# A minibinder on the helical face of bacterioferritin

The binder covers a stretch of helical surface and neighboring loop on a bacterioferritin from Acidimicrobiia. Hydrophobic side chains, including phenylalanine, isoleucine and methionine, run through this surface, with charged and polar groups alongside. The binder lays its first and third helices against it.

Target sequence: MQGSPKIIEFLNEALTSELTAINQYFAHAKICENWGYQRLAAKYREESIEEMNDAEKLMERILLLEGKLDVQRLNSIRIGETVPEQLASDRSLEEHAVAMYRRGVALALAESDPGTRELLEHLVVGEEEHLDWIESQQQIIGDIGVERYLQSQIGE

Starting binder sequence: DRDRRDDRDRDRRNERLERAQDELWPVFEAFVERVRRDGEPTPESASRYADDVRRLARKYDVSVVLFAAQAATLYQLQEEFFALAQ

Structure prediction before any mutation:
């Protein structure tokens, strides 16, 4: 089926964001795994996998609408040198993703594309959940300090 | 029941993606080690990496385009990755 050019352009913008997140979260997962923070590493890995799932859904939708995939673009990847920096960098990606998907939902409504709207509504909820988790980790670090927080991330 | 079926489908999709990432990592490490030994990527080492990535994508039913993008990005980040991961 032939999709709106505006919708296809947005879906490719979202794909760029997902490709960026997949790799940033995977990098943070491997770094934390090496540092011995296995609980945090597992969570970062889970989030990277969720972003891969989301990227696949976006690609499927683009192809269904007879659009072309744009996979040559990435947004900036920022690898944190400490766990607080990793959380701050990941938070920035999630805030961008939430704002982006909200704009996409409005676009899908304006373009009379309920199938895309349903997809984007599902995706934004996932990004909000991840953002909430990051914010709670940052709050915990503020409450107990980074050293106690990191101790809680050793082991499973 | 529709919600339970959707959850099982999501878990199955995530499990194959997780396995694909698990197998990508040693392929990436092997490529980086060959590049370090050679001083630079060669056509042979780059082609082997690309072939291994395509093989893994097919094995786990992951989009070749998606997986190739991840593999390329990992290489672009290699020095930062290994400096921090020690």
């Amino acid at each position: 089926m032939q999709g709106s050019p505006k919708i296809i352009e947005f879906l490719n913008e979202a794909l760029t964001s997902e490709l960026t997140a997949i790799n940033q979260y995977f990098a943070h997962a491997k770094i934390c795994e090496n540092w011995g923070y296995q609980r945090l590493a597992a969570k970062y890995r889970e989030e990277s996998i969720e972003e891969m799932n989301d990227a696949e859904k976006l690609m499927e939708r683009i192809l269904l609408l007879e659009g072309k995939l744009d996979v040559q673009r990435l947004n900036s990847i920022r690898i944190g040198e400490t766990v607080p920096e990793q959380l701050a960098s990941d938070r920035s990606l999630e805030e961008h993703a939430v704002a982006m998907y909200r704009r996409g939902v409005a676009l899908a409504l304006a373009e009379s594309d309920p199938g895309t709207r349903e997809l984007l509504e599902h995706l934004v909820v996932g990004e909000e959940e991840h953002l909430d988790w990051i914010e709670s980790q940052q709050q915990i670090i503020g409450d107990i300090g980074v050293e106690r927080y990191l101790q809680s991330q050793i082991g499973e | 029941d529709r919600d339970r079926r959707d959850d099982r489908d999501r878990d199955r999709r995530n499990e194959r993606l997780e396995r694909a990432q698990d197998e990508l990592w040693p392929v990436f490490e092997a490529f980086v080690e060959r590049v370090r030994r050679d001083g630079e990527p060669t056509p042979e080492s780059a082609s082997r990496y690309a072939d291994d990535v395509r093989r893994l994508a097919r094995k786990y039913d992951v989009s070749v385009v998606l997986f190739a993008a991840q593999a390329a990005t990992l290489y672009q980040l290699q020095e930062e990755f290994f400096a921090l991961a020690q």

Every structure here is a model, and every effect on binding is computed from the predicted interface rather than measured. Each variant is built on the current lead and compared with it, beginning with the starting binder. Edits always refer to the binder.

## Helix 1 and the polar edge

Arg16Leu, in helix 1, gives a predicted gain. The arginine forms a salt bridge with target Glu56, whereas the leucine has no steady partner. Binder Arg13 keeps its own bridge to Glu56 but loses the one to target Glu60, and binder Arg10 picks up target Asn53 and Asp54. The Arg16 bridge therefore appears dispensable, and the benefit may be indirect. This variant becomes the current lead.

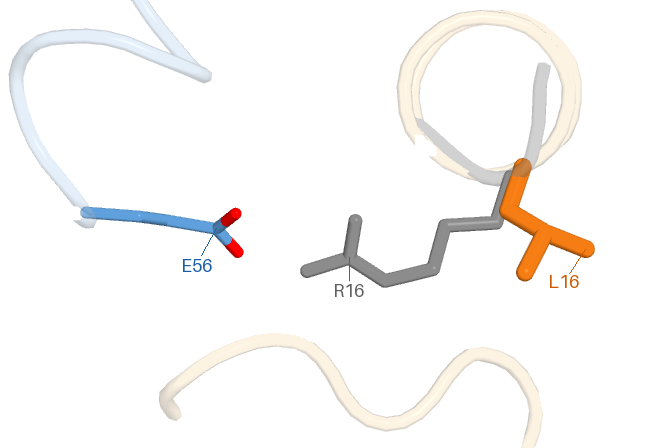
Arg16Leu near target Glu56, with the old side chain in gray, the new one in orange and the target residue in blue. Throughout, dashed lines are the polar contacts of just the one model drawn; the discussion ignores those that don't recur across predictions.

Leu17Ile, Leu74Ala and Leu77Asp together score far below the lead. In the lead, binder Leu17 rests on target Ile49, Met52 and Asn53, while binder Leu74 and Leu77, in helix 3, meet target Phe26 and Ile77 respectively. The variant cannot be placed reliably on the target, so its contacts are unknown. Reshaping, shrinking or charging these hydrophobic side chains could each contribute.

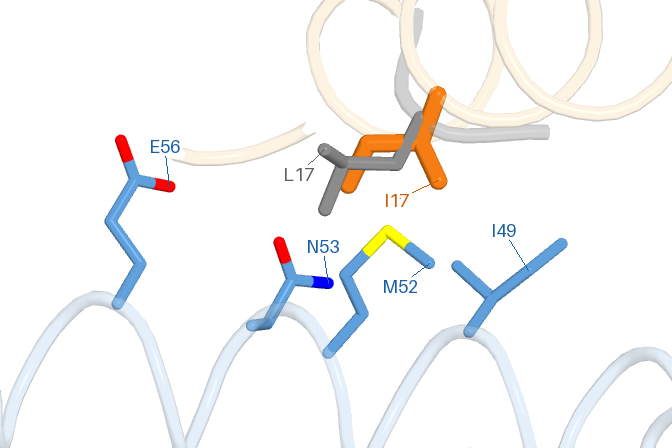
Leu17Ile beside target Ile49, Met52, Asn53 and Glu56.

With Arg13Phe, Leu74Val and Ala85Asp, the modelled interface deteriorates sharply. The edits remove the charge that pairs with target Glu56, shorten the side chain on target Phe26, and put an acid where alanine touches target Asn34. Again the model settles on no trustworthy arrangement, and the damage cannot be assigned to one edit.

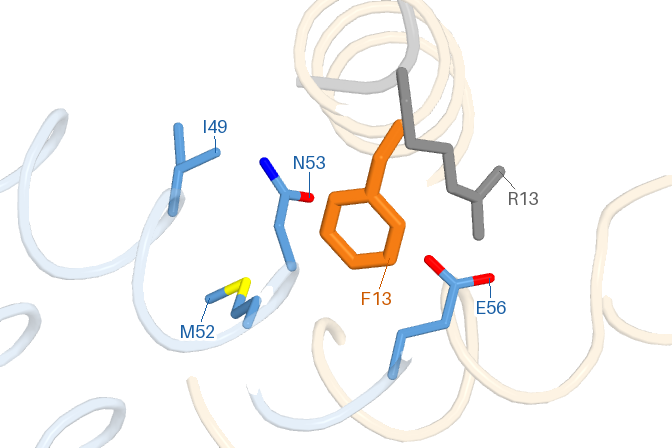
Arg13Phe with target Ile49, Met52, Asn53 and Glu56.

The helix 1 combination Asn14Lys, Glu18Thr and Asp22Ile is computed to be unfavorable. Lys14 trades the asparagine's hydrogen bonds to target Glu50 and Asn53 for a salt bridge with Glu50. Thr18 stays against target Ile49 but drops the backbone hydrogen bond with target Arg45, and Ile22 gives up the salt bridge to that arginine. Binder Arg10 also leaves target Asn53 and Asp54. The new ion pair seems too little compensation for the polar contacts lost.

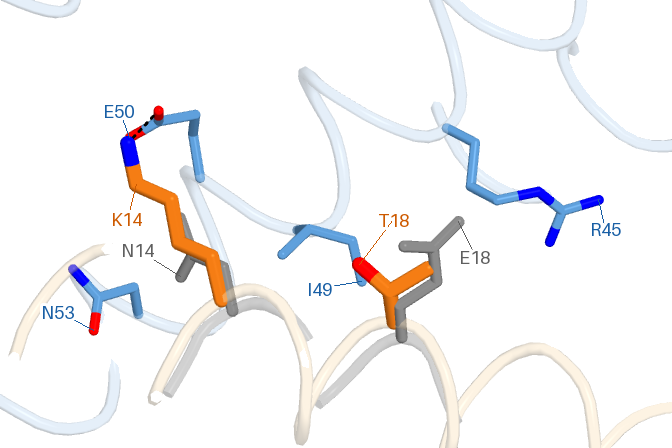
Asn14Lys and Glu18Thr facing target Arg45, Ile49, Glu50 and Asn53.

## Around the target's methionines

Val65Leu, early in helix 3, is predicted to be harmless but no better. Valine touches target Met59 and Val71, and leucine keeps only Val71. This suggests that the position has some freedom in how it packs. The lead retains valine.

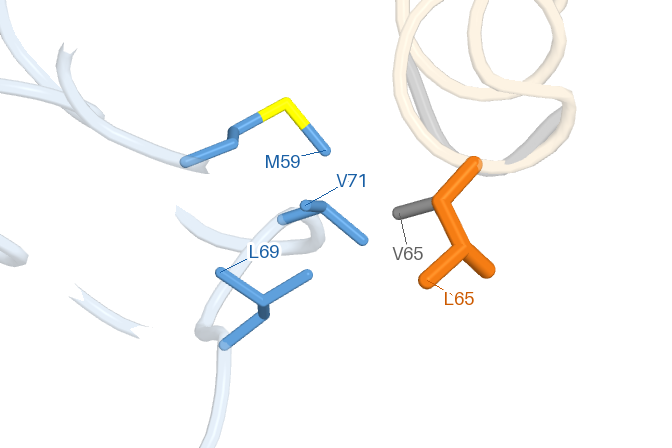
Val65Leu among target Met59, Leu69 and Val71.

Leu17Asn, Gln21Arg and Leu74Phe bring a large predicted loss. In the lead, binder Gln21 lies against target Phe26, Arg45, Ile49 and Met52, and hydrogen bonds to Arg45 and Ser48. An arginine here could repel target Arg45, Asn17 makes a largely hydrophobic contact polar, and Phe74 adds bulk by target Phe26. These remain possibilities, since the model gives no dependable complex to inspect.

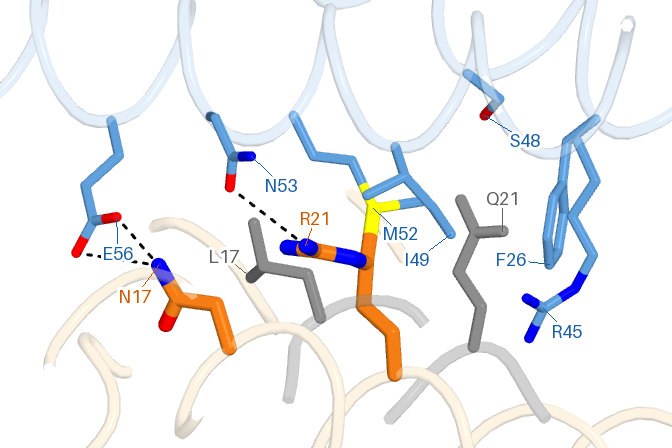
Gln21Arg and Leu17Asn with target Phe26, Arg45, Ser48, Ile49, Met52 and Asn53.

Gln21Leu alone is predicted to be very harmful. Leucine still touches target Phe26 and Ile49, but loses the packing with Arg45 and Met52 and cannot hydrogen bond to Arg45 or Ser48. A new salt bridge from binder Glu18 to target Arg45 does not rescue it. Despite its hydrophobic neighbors, this site appears to need the amide at the tip of glutamine.

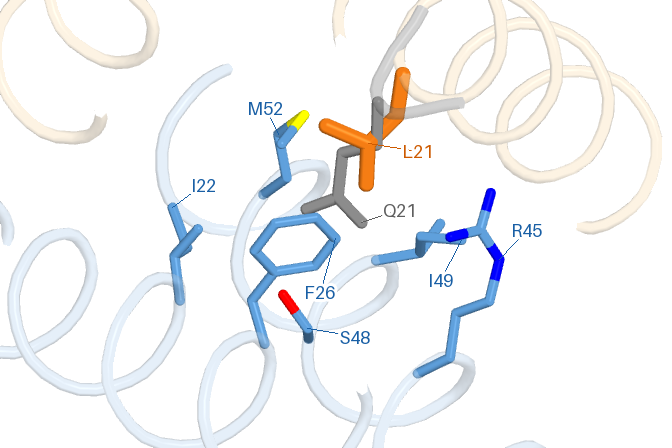
Gln21Leu surrounded by target Phe26, Arg45, Ser48, Ile49 and Met52.

A variant carrying Leu17Val, Glu18Asp and Ala85Gly scores below the lead. Val17 holds target Ile49 and Met52 but no longer reaches Asn53. Asp18 forms a salt bridge with target Arg45 in place of the backbone hydrogen bond, and Gly85 keeps its backbone bond to target Asn34 while losing the packing there. Binder Arg10 parts from target Asn53 and Asp54. Every edit shortens a side chain, so a looser fit is a plausible cause.

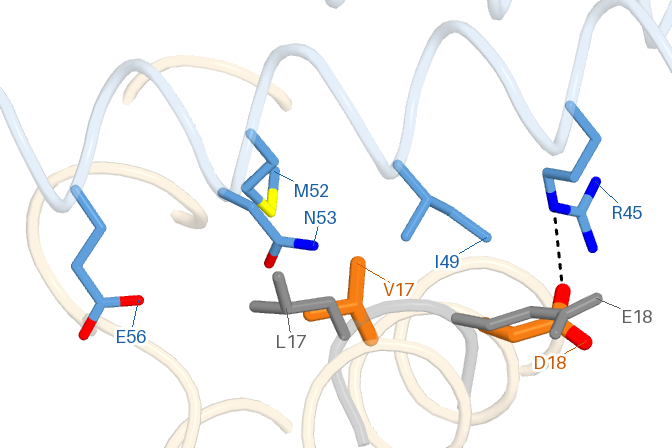
Leu17Val and Glu18Asp near target Arg45, Ile49, Met52 and Asn53.

## Helix 3 and the site beside target Arg45

The modelled interface improves with Val65His, Ala69Glu and Ala85Leu, all in helix 3. His65 keeps target Val71 but lets go of Met59, which binder Ser63 now touches. Where Ala69 only grazes the surface, glutamate packs against target Leu19 and Leu74, presumably through its methylene groups. Leu85 preserves the contacts with target Asn34 and also reaches Ile31. Filling space left by the alanines may explain the gain, though no edit is isolated. All three enter the current lead.

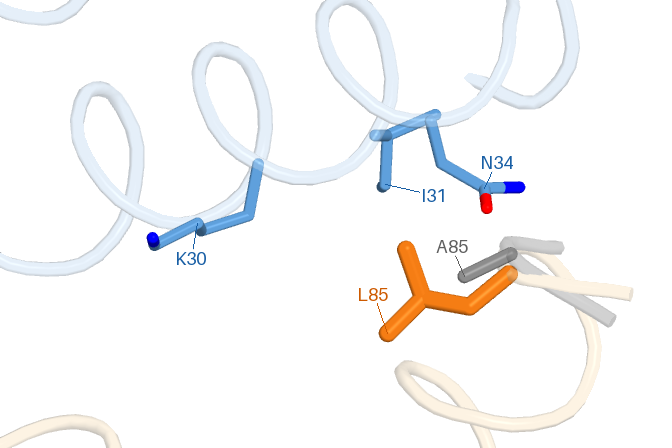
Ala85Leu next to target Lys30, Ile31 and Asn34.

For Glu18Tyr, Leu66Asn and Thr73Tyr, the computed outcome is strongly unfavorable. Tyr18 shifts its packing from target Ile49 to Arg45, and Asn66 sets a polar amide against target Met59, where leucine sat. Tyr73 keeps target Asn23 and Leu74, adding Ile77 and a hydrogen bond to the backbone of target Asn75. Binder Arg10 loses target Glu50 and Asn53. The extra tyrosine contacts may be outweighed by poorer matches elsewhere.

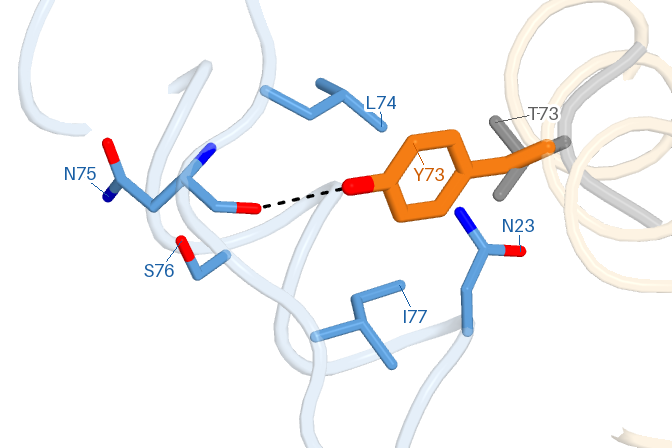
Thr73Tyr alongside target Asn23, Leu74, Asn75, Ser76 and Ile77.

Gln21Thr, by itself, falls far below the lead in the prediction. Threonine touches target Phe26 and Arg45, but misses Ile49 and Met52 and forms neither of glutamine's hydrogen bonds. In helix 3, binder Leu66 moves from target Met59 to Met52, and binder Leu85 loses target Ile31. Polarity alone seems insufficient: the polar group probably needs glutamine's reach.

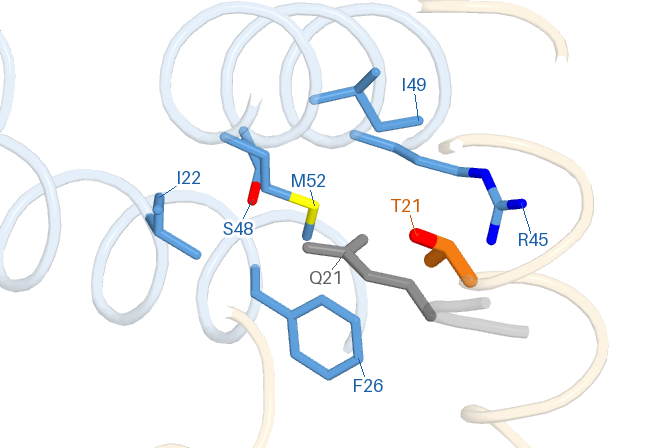
Gln21Thr amid target Phe26, Arg45, Ser48, Ile49 and Met52.

Combining Gln21Phe, Glu69Asp and Phe81Trp produces a steep predicted loss. The edits remove the amide serving target Arg45 and Ser48, shorten the side chain on target Leu19 and Leu74, and enlarge the ring that meets target Ala27, Lys30 and Ile31. The binder's position is too uncertain to read new contacts. Losing Gln21 could suffice, judging from the single edits there, but the other changes may contribute.

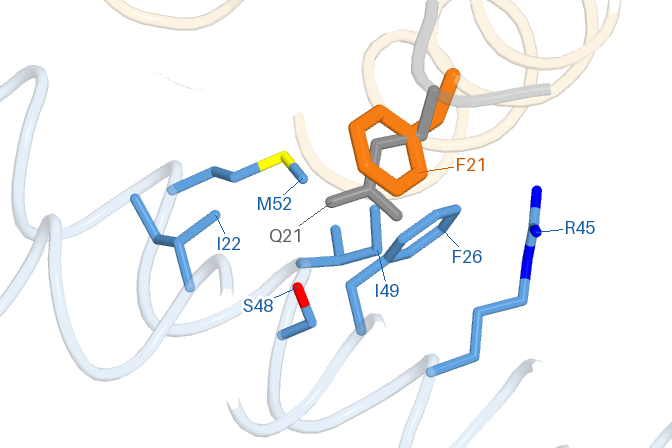
Gln21Phe with target Phe26, Arg45, Ser48, Ile49 and Met52.

Gln70Ile, Phe81Leu and Leu84Val, along helix 3, are predicted to be helpful. Gln70 only brushes the target, whereas isoleucine settles against target Ile22 and Met52. Leu81 keeps target Ala27 and Ile31 but releases Lys30. Val84 stays on target Ile31 and Glu81, and packs against Trp35 instead of making a backbone hydrogen bond with it. Binder His65 moves from target Val71 to Met59 and Leu69, and binder Leu66 gains target Leu19. A closer hydrophobic fit is a reasonable inference for the group as a whole, which is carried into the current lead.

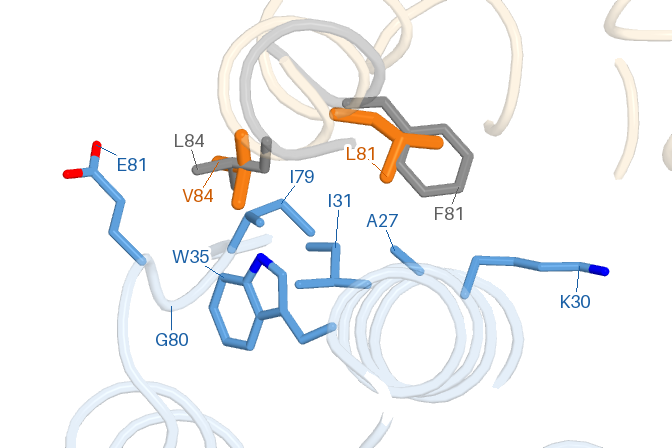
Leu84Val and Phe81Leu near target Ala27, Lys30, Ile31, Trp35 and Glu81.

## Around target Phe26 and the Ile77 loop

Trp25Tyr in helix 1, with Thr73Gln and Leu77Asn in helix 3, gives a predicted loss. Tyr25 touches target Phe26 and Lys30, as tryptophan does. Gln73 trades packing on target Asn23 and Leu74 for contact with Leu19 and a hydrogen bond to Asn23. Asn77 remains against target Ile77 and bonds to its backbone. Binder Arg10 loses target Asn53 and Asp54. The added hydrogen bonds bring no net benefit, and the responsible edit is unclear from this variant.

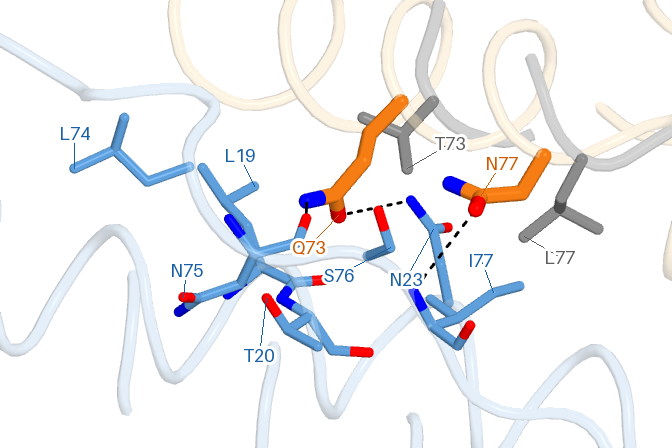
Thr73Gln and Leu77Asn by target Leu19, Asn23, Leu74 and Ile77.

The set Trp25Tyr, His65Leu and Leu77Asn is computed to be unfavorable. Here Tyr25 touches only target Phe26, and Leu65 merely skims target Met59 and Leu63, giving up histidine's packing on Met59 and Leu69. Asn77 again bonds to the backbone of target Ile77, while binder Arg10 loses target Glu50 and Asn53. Thinner packing may matter, and the edits at 25 and 77, shared with the previous variant, are both suspects.

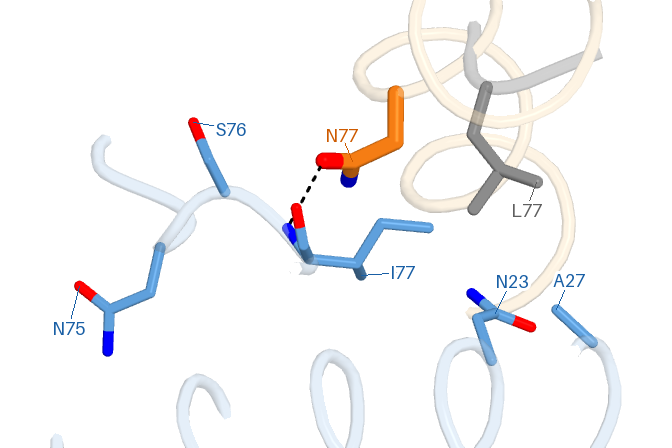
Leu77Asn near target Asn23, Ala27, Asn75, Ser76 and Ile77.

On its own, Trp25Tyr scores below the lead. Tyrosine keeps the same partners, target Phe26 and Lys30, so the local contacts do not explain the drop. The larger indole may cover them better or steady helix 1, whose Arg10 again loses target Glu50 and Asn53. This edit could account for much of the loss in both preceding combinations.

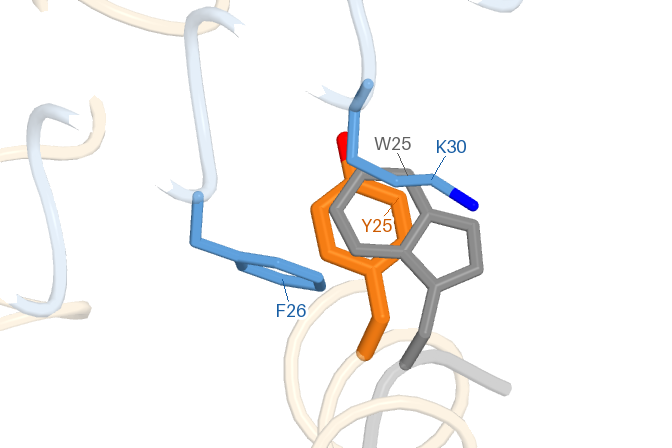
Trp25Tyr against target Phe26 and Lys30.

Leu77Asn alone leaves the modelled interface essentially unchanged. Asparagine packs on target Ile77 as leucine does, this time without the backbone hydrogen bond, so the position seems to tolerate a neutral polar group. Binder Arg10 loses its bridge to target Asp54 here too, a caution against reading much into that contact. The lead keeps leucine.

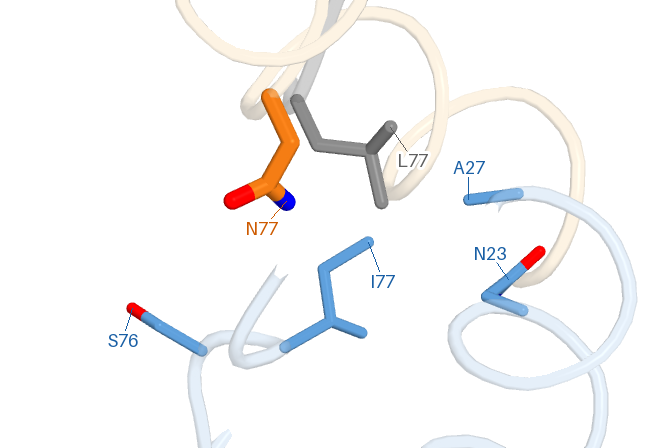
Leu77Asn beside target Asn23, Ala27, Ser76 and Ile77.

With Gln21Tyr, His65Phe and Glu80Leu, the modelled interface deteriorates greatly. Tyr21 packs on target Phe26, Ser48, Ile49 and Met52 and still hydrogen bonds to Ser48, but loses Arg45 entirely. Phe65 keeps target Met59 and exchanges Leu69 for Val71. Leu80 touches target Ile79 without glutamate's hydrogen bond to its backbone, and binder Leu66 leaves target Leu19 and Ala55. The missing bond to Arg45 echoes the single edits at 21, although these three changes cannot be separated.

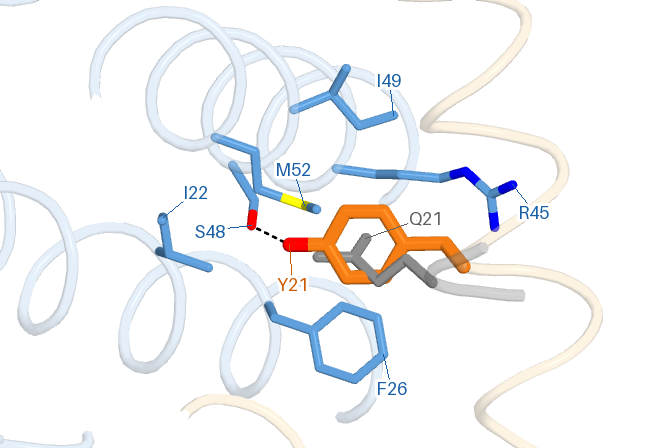
Gln21Tyr among target Phe26, Arg45, Ser48, Ile49 and Met52.

## What this target wants from a binder

The best design carries Arg16Leu, Val65His, Ala69Glu, Gln70Ile, Phe81Leu, Leu84Val and Ala85Leu. It scores far above the starting binder, and its interface is predicted with confidence.

Final binder sequence: DRDRRDDRDRDRRNELLERAQDELWPVFEAFVERVRRDGEPTPESASRYADDVRRLARKYDVSVHLFAEIAATLYQLQEELFAVLQ

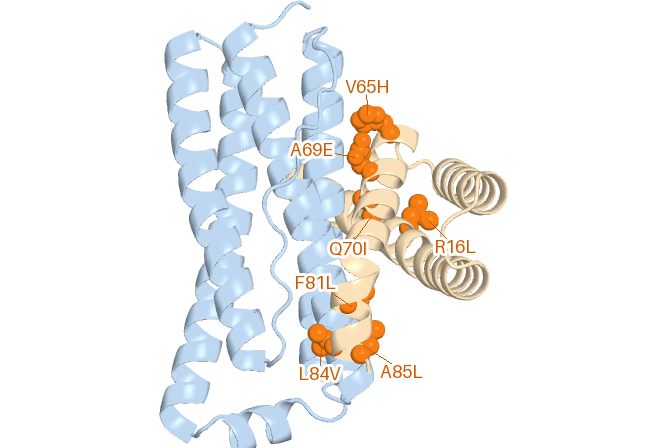
The whole final complex, with the target in pale blue, the binder in pale orange and side chains that differ from the start as orange spheres.

The predictions most clearly favor glutamine at binder position 21, where it packs between target Phe26 and Ile49 and hydrogen bonds to Arg45 and Ser48. They also prefer tryptophan to tyrosine at 25, over target Phe26 and Lys30. The best model pairs binder Arg10 and Arg13 with the target's acidic edge, Asn14 with target Glu50 and Asn53, and Glu18 and Asp22 with target Arg45. Position 16 needs no salt bridge.

Along helix 3, the predictions favor mostly aliphatic packing: binder Leu66 on target Met59, Ile70 on target Ile22 and Met52, and Leu81, Val84 and Leu85 around target Ile31, with binder Glu69 reaching target Leu19. This support comes from grouped edits, as does the case for keeping leucine at binder positions 17 and 74. Positions 65 and 77 each tolerate at least one alternative.

The computed results argue against replacing Gln21, shrinking Trp25, or stripping the polar contacts with target Arg45. They also argue against judging an edit by a new hydrogen bond or salt bridge alone, since several variants gain one and still score below the lead.